Side-chain recognition between a minibinder and oxidoreductase subunit E

A phenylalanine, its ring met by side chains from two binder helices, marked the site studied on NAD(P)H-dependent oxidoreductase subunit E from the Terrabacteria group. All structures and binding outcomes described here were computational predictions, not measurements.

Target sequence: MANHKEPTDKDILDAIENQPKISKITVLSSLLAISNKFHYIPKKAVEIVAKYNDKTVNDVWGVASFYTNFRFTPPGDITLDICWGPTCHILGSQKILKEVHGLLGINQEGETKDGKVTLRYSTCLGACSQGPVFAIDHKLFGKASLSKIKEKISDI

Starting minibinder, 88 residues: NLTEEYVRRSREMIRALRRNDSERKLERLARIAENLAERLDDYLIRAARERSGDRRELRREMQMFAQTTQANDRAREAYFRRRAAARQ

Predicted starting complex, target first:
Amino acid sequence: MANHKEPTDKDILDAIENQPKISKITVLSSLLAISNKFHYIPKKAVEIVAKYNDKTVNDVWGVASFYTNFRFTPPGDITLDICWGPTCHILGSQKILKEVHGLLGINQEGETKDGKVTLRYSTCLGACSQGPVFAIDHKLFGKASLSKIKEKISDI
Amino acid sequence: NLTEEYVRRSREMIRALRRNDSERKLERLARIAENLAERLDDYLIRAARERSGDRRELRREMQMFAQTTQANDRAREAYFRRRAAARQ
Repeated sequence: MANHKEPTDKDILDAIENQPKISKITVLSSLLAISNKFHYIPKKAVEIVAKYNDKTVNDVWGVASFYTNFRFTPPGDITLDICWGPTCHILGSQKILKEVHGLLGINQEGETKDGKVTLRYSTCLGACSQGPVFAIDHKLFGKASLSKIKEKISDI
Repeated sequence: NLTEEYVRRSREMIRALRRNDSERKLERLARIAENLAERLDDYLIRAARERSGDRRELRREMQMFAQTTQANDRAREAYFRRRAAARQ
């Protein structure tokens, strides 16, 4: 979070303005454009969207906070998904997840303190025969072990 | 309802863009979709602030609005890209 480069006001405004000119730019469409470009909604983006759409900050915040797909904190530099589906659980993903918690210094889904990794639990990654399965930025790896995960993360 | 009308008119617009229909038709469809998007945005802002109605249904409407808008945007971008290439 604190270790990432914040988008500038110009970066945010550019994301809003790059929407097609034939479309009516709206509060929700602006938030989606920002989220798609930066992978979260910076705090100052709410004010910029409000001003651009001639709405109040409260109007924009209401939509942003109600629509559950938005993040308001920066994601980590990479995303680590650990499969928690039934097959991977049988194959030992619980032990792997405990080891990953120790490695990352967190005990739940979320961002590491240095902001480099986002940890997520996934229910099925589609490669159960290769279990336990994990993913780095949606690229799948099977036969998960702590050492294999450390290897893939250290390539950052 | 307003959400369903927006979806229907946006799909009509997408088809017209893909067929390279006349600019007059595209402008008319765009104005219709734009009006619906504006009204739907106002409705969803109000509903979210007042927390009125079925929360799951409002979430579905927001998702439909978002998905439809993104599909329309992709079709428009493809149309303009094709037009730019044809002018070379």

That phenylalanine, Phe66, belonged to a largely nonpolar target surface that included Val27, Leu28, Leu32, Val63 and Tyr67. The site also took in the charged Lys55 and Asp59 and a loop running from Gln19 to Thr26. The binder engaged it with helices 2 and 3. Each mutant was made from, and compared with, the best design so far, called the incumbent.

1. E34N, in binder helix 2, gave a predicted gain. The glutamate had rested against target Lys24, whereas the shorter asparagine lay against Ser23 and Lys24 and hydrogen-bonded to the backbone of Ile22 and Lys24. An amide can donate hydrogen bonds as well as accept them, which probably suited this loop. The mutant became the incumbent.

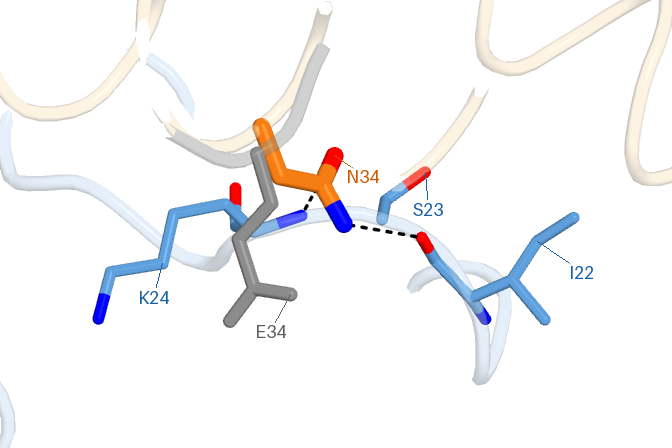
E34N beside target Ile22, Ser23 and Lys24, with the old side chain gray, the new one orange and target residues blue. These views use one predicted model apiece and draw its polar contacts as dashes; the text follows the consensus of the predictions, so the two can differ.

2. D41T ranked far lower. Binder Asp41, in helix 2, had sat against target Thr26 and Val27 and hydrogen-bonded to the backbone of Val27 and Leu28. Those residues begin a helix, where free backbone NH groups welcome a carboxylate. Neutral threonine presumably could not supply that cap, and the mutant had no reliable placement on the target.

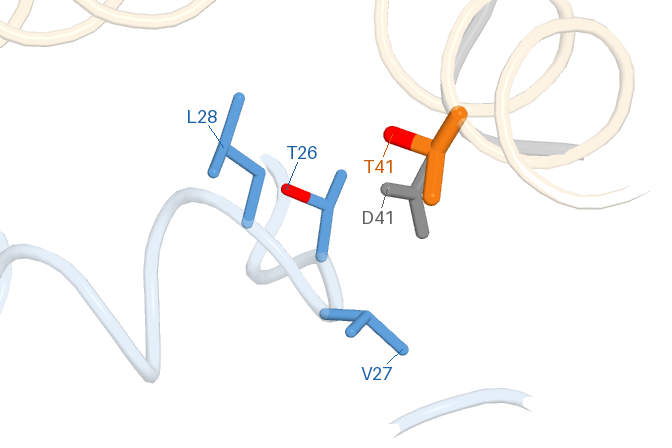
D41T laid onto the incumbent's pose, with target Thr26, Val27 and Leu28.

3. A large predicted loss followed I45A. The isoleucine had reached from binder helix 2 to target Val27, Lys55, Asp59 and Val63. With alanine the binding geometry was uncertain, plausibly because a methyl group left the nonpolar space between the valines unfilled.

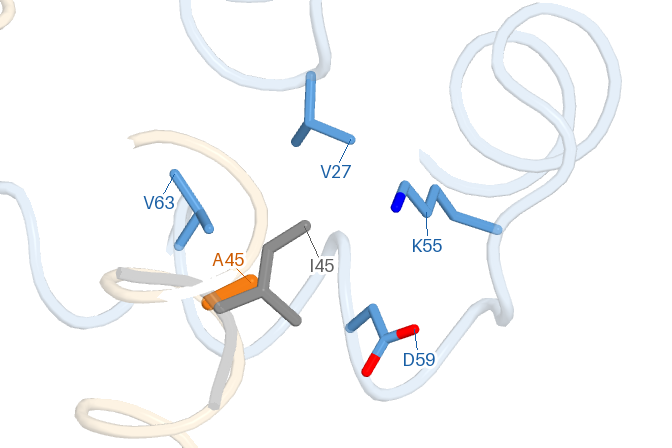
I45A among target Val27, Lys55, Asp59 and Val63.

4. D41L fell far below the incumbent, and no dependable complex emerged. Leucine resembles aspartate in branching, but its side chain cannot hydrogen-bond to the backbone of target Val27 and Leu28. Shape alone appeared insufficient.

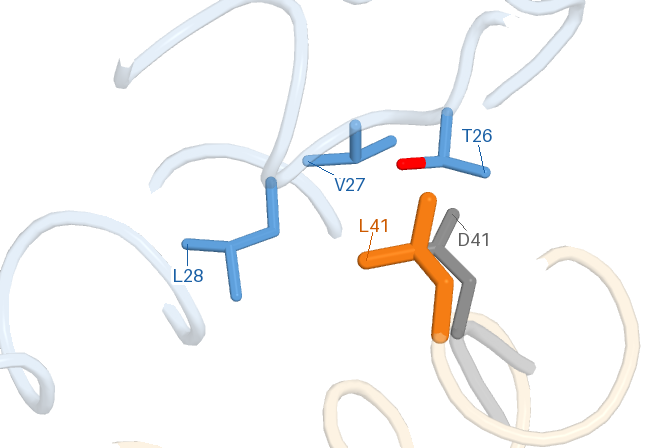
D41L superimposed on the incumbent's pose near target Thr26, Val27 and Leu28.

5. With E38W, the design ranked lower. Glu38 of binder helix 2 had lain along target Lys24 and formed a salt bridge with it. Tryptophan removed the charge and added bulk, either of which might explain the loss; its own contacts could not be assigned with confidence.

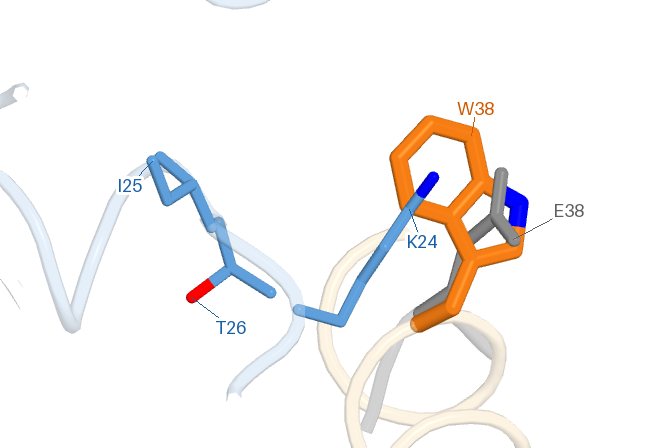
E38W with target Lys24, Ile25 and Thr26.

6. A66V, in binder helix 3, left the ranking about level. Valine kept the alanine's contacts with target Leu32 and Tyr67 and also reached Leu28. Elsewhere, binder Ala48 met target Phe66, while binder Met62 and Gln70 lost touch with target Val63 and Leu32, respectively. The extra bulk seemed merely to redistribute the packing, and alanine stayed.

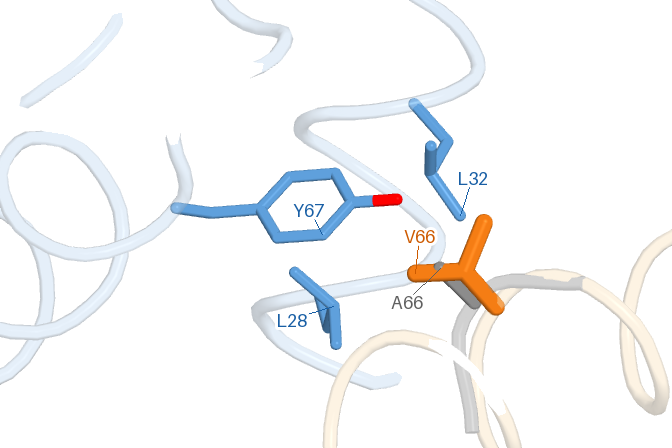
A66V with target Leu28, Leu32 and Tyr67.

7. Together, A37Q and R76I made little predicted difference. In binder helix 2, Ala37 had only grazed target Thr26; glutamine settled against it and hydrogen-bonded to the Lys24 backbone. In helix 3, Ile76 kept the arginine's packing with target Pro20 and Ile22 but gave up its hydrogen bonds to Ser23 and the Ile22 backbone. Binder Asp41 also gained a hydrogen bond to target Thr26. These changes may have cancelled, and neither edit was kept.

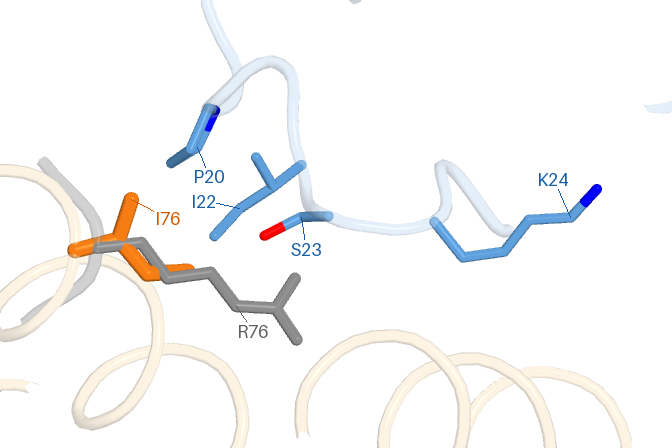
R76I beside target Pro20, Ile22, Ser23 and Lys24.

8. D41I produced a large predicted loss and left the binder's position in doubt. Isoleucine offered nonpolar surface to target Val27, but that apparently could not replace the aspartate's hydrogen bonds to the start of the target helix.

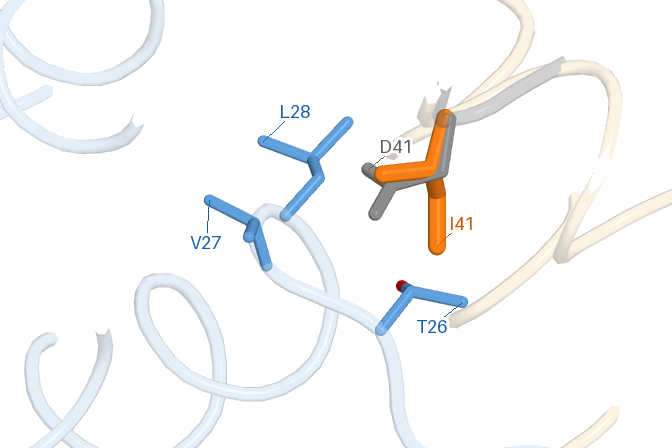
D41I laid onto the incumbent's pose beside target Thr26, Val27 and Leu28.

9. The ranking was essentially unchanged by R49K, in binder helix 2. Lysine preserved the salt bridge to target Asp59, and binder Arg55 came into closer contact with target Phe66. Either positive side chain seemed adequate opposite the aspartate. The incumbent retained Arg49.

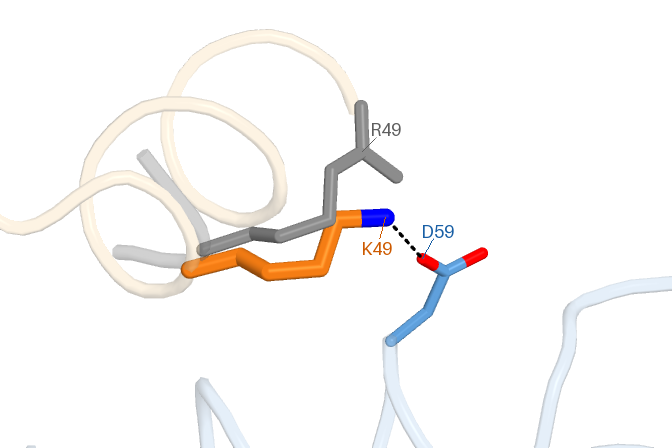
R49K opposite target Asp59.

10. The mutant carrying D41A and R55F ranked far lower. Alanine removed the carboxylate that had bonded to the backbone of target Val27 and Leu28, while phenylalanine replaced a helix 3 arginine that only brushed target Phe66. No trustworthy arrangement was obtained. The other edits at binder position 41 made D41A the likelier cause, although R55F was not tested alone.

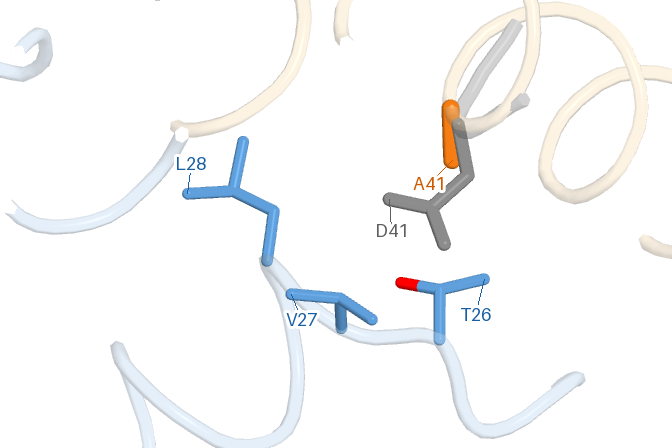
D41A superimposed on the incumbent's pose, with target Thr26, Val27 and Leu28.

11. N34Q brought a predicted loss, with no well-defined complex. Glutamine kept the amide with which binder Asn34 had bonded to the backbone of target Ile22 and Lys24, but carried it one methylene farther out. Reach therefore appeared to matter along with chemistry.

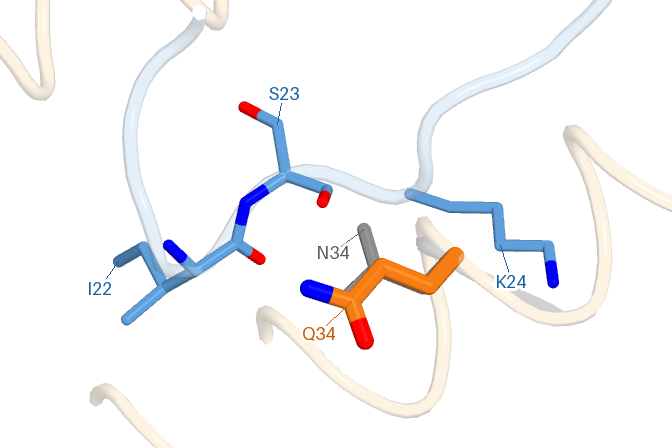
N34Q laid onto the incumbent's pose near target Ile22, Ser23 and Lys24.

12. E38Y dropped the design far down the ranking, and its placement was unreliable. Like tryptophan, tyrosine could not reproduce the glutamate's salt bridge to target Lys24. Aromatic rings can associate with lysine, but both mutants suggested that a flexible, acidic partner was preferable here.

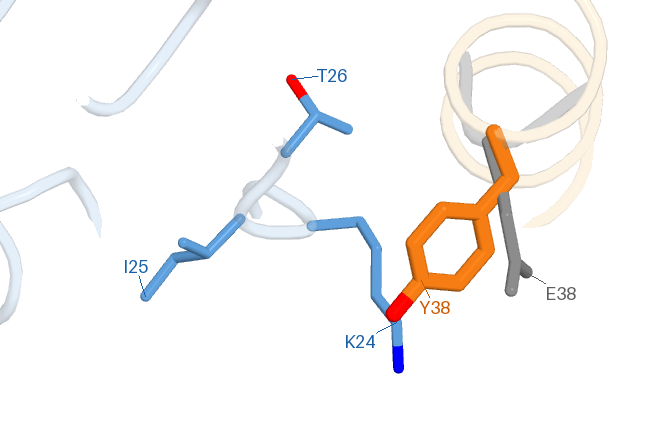
E38Y near target Lys24, Ile25 and Thr26.

13. N34M ranked below the incumbent. Methionine lacked the amide that had engaged the backbone of target Ile22 and Lys24, and its contacts remained uncertain. Glutamate, glutamine and methionine had all trailed asparagine, consistent with a preference for a short, polar side chain.

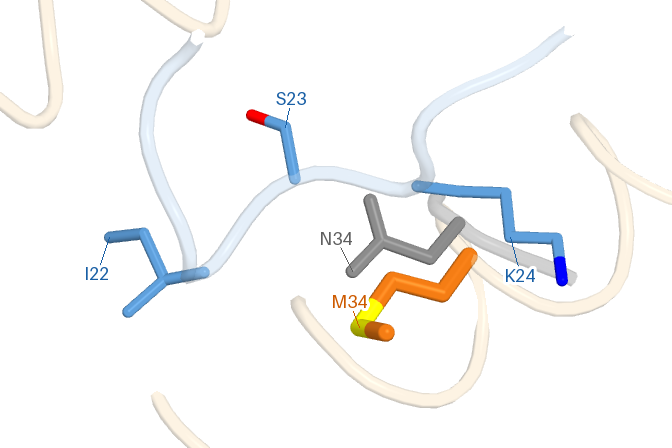
N34M beside target Ile22, Ser23 and Lys24.

14. E77R, in binder helix 3, yielded a large predicted gain. Glutamate had scarcely reached target Pro20; arginine lay against that ring and hydrogen-bonded to the backbone of target Asn18. Because Asn18 lies at the end of a helix, where backbone carbonyls tend to be exposed, removing a negative charge may have helped as well as adding contacts. This mutant, which also carried E34N, became the incumbent.

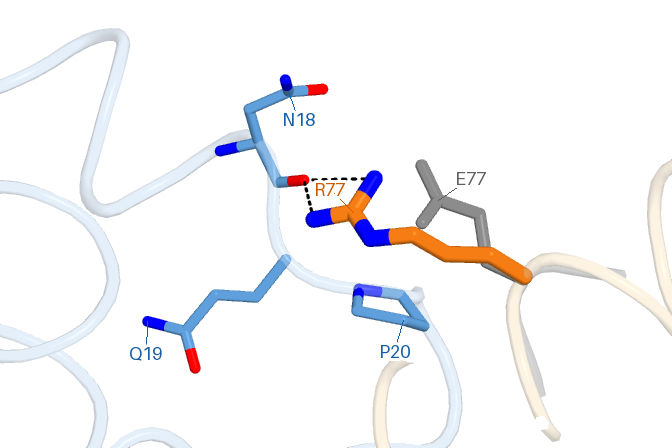
E77R with target Asn18, Gln19 and Pro20.

15. Combining D41L with R49N caused a large predicted loss. The edits removed the groups that had bonded to the backbone of target Val27 and Leu28 and formed the salt bridge with Asp59, and the binder could not be placed reliably. D41L alone had already been very costly, so the effect of R49N remained unknown.

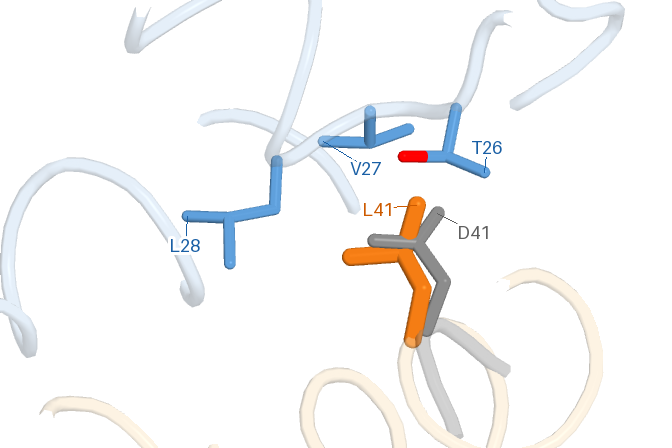
D41L laid onto the incumbent's pose, alongside target Thr26, Val27 and Leu28.

16. Q63H with R77N, both in binder helix 3, ranked about even with the incumbent. Histidine lost the glutamine's hydrogen bond to target Tyr67 and only skimmed Tyr67 and Asn69. Binder Asn77 lost the bond to target Asn18 and most contact with Pro20. Meanwhile, binder Asp73 gained a hydrogen bond to target Ser23, and binder Thr69 parted from target Leu32. The contacts did not readily explain the level outcome, which suggested that being rid of Glu77 mattered more than having arginine, though the paired edit left this unproven. Neither edit was carried forward.

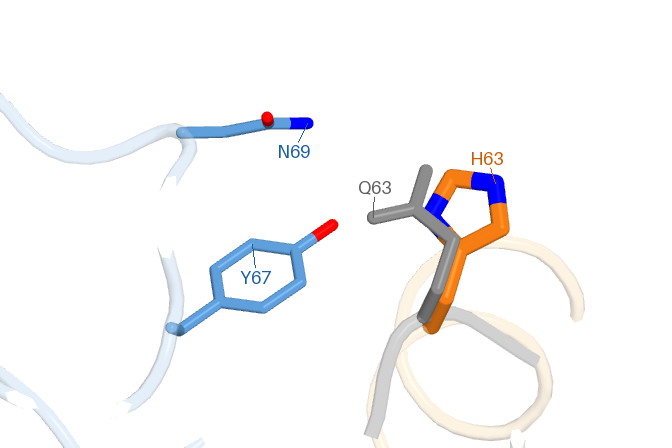
Q63H near target Tyr67 and Asn69.

17. D42N, in binder helix 2, was about neutral. The salt bridge to target Lys55 became a hydrogen bond, so a polar partner for this lysine seemed sufficient even without a charge. Asp42 remained in the incumbent.

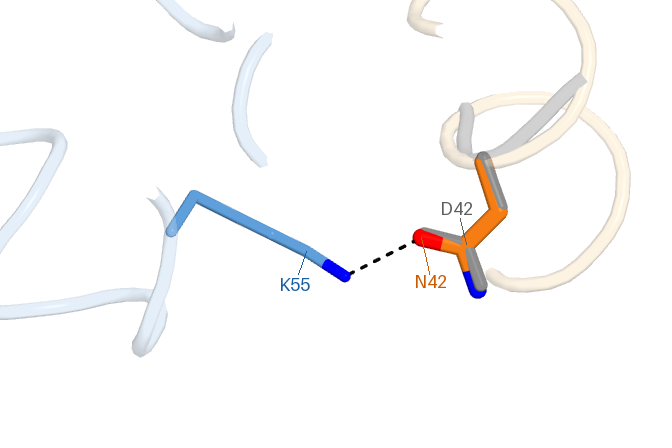
D42N opposite target Lys55.

18. T69I and R76I, made together in binder helix 3, ranked higher. Ile69 kept the threonine's contacts with target Ser29 and Leu32 and added Leu28, plausibly a better match for those leucines. Ile76 stayed against target Pro20 and Ile22 but lost the arginine's hydrogen bonds and its contact with Ser23. Neither edit was tested alone, so the predicted gain belonged to the pair, and both were kept.

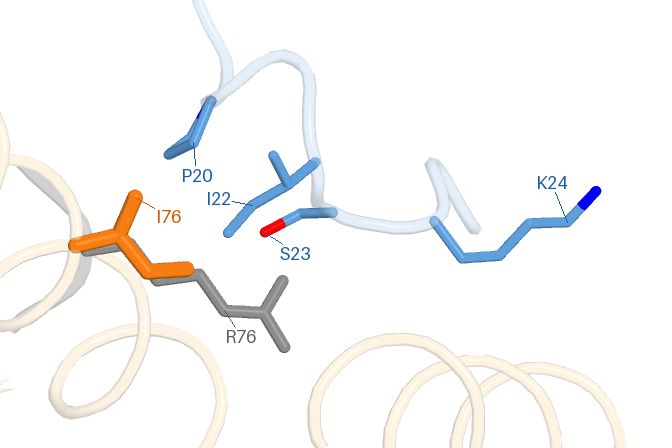
R76I with target Pro20, Ile22, Ser23 and Lys24.

The best design overall carried E34N, T69I, R76I and E77R. It ranked far higher than the start, and its interface was predicted with confidence.

Final sequence: NLTEEYVRRSREMIRALRRNDSERKLERLARIANNLAERLDDYLIRAARERSGDRRELRREMQMFAQTIQANDRAIRAYFRRRAAARQ

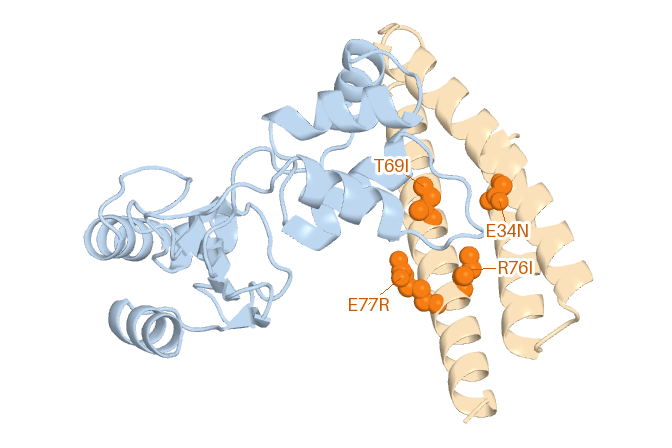
The whole final complex, with the target pale blue, the binder pale orange and side chains that differ from the start as orange spheres.

On binder helix 2, the predictions favored an aspartate at position 41 to cap the target helix at Val27 and Leu28, and a substantial nonpolar side chain, here isoleucine, at 45 against target Val27 and Val63. They also favored asparagine at 34 for the target's loop backbone and glutamate at 38 beside target Lys24. Binder positions 42 and 49 tolerated conservative edits that kept a polar partner for target Lys55 and a positive one for Asp59.

On helix 3, the predictions favored isoleucines at 69 and 76 as a pair, and arginine over glutamate at 77, although asparagine served about as well alongside Q63H. Binder Leu58 and Met62 covered target Phe66, and binder Phe65 met target Leu28, but these positions were never varied. The choices to avoid, as modelled, were threonine or nonpolar residues at 41, truncation at 45, aromatic rings at 38, longer side chains at 34 and glutamate at 77.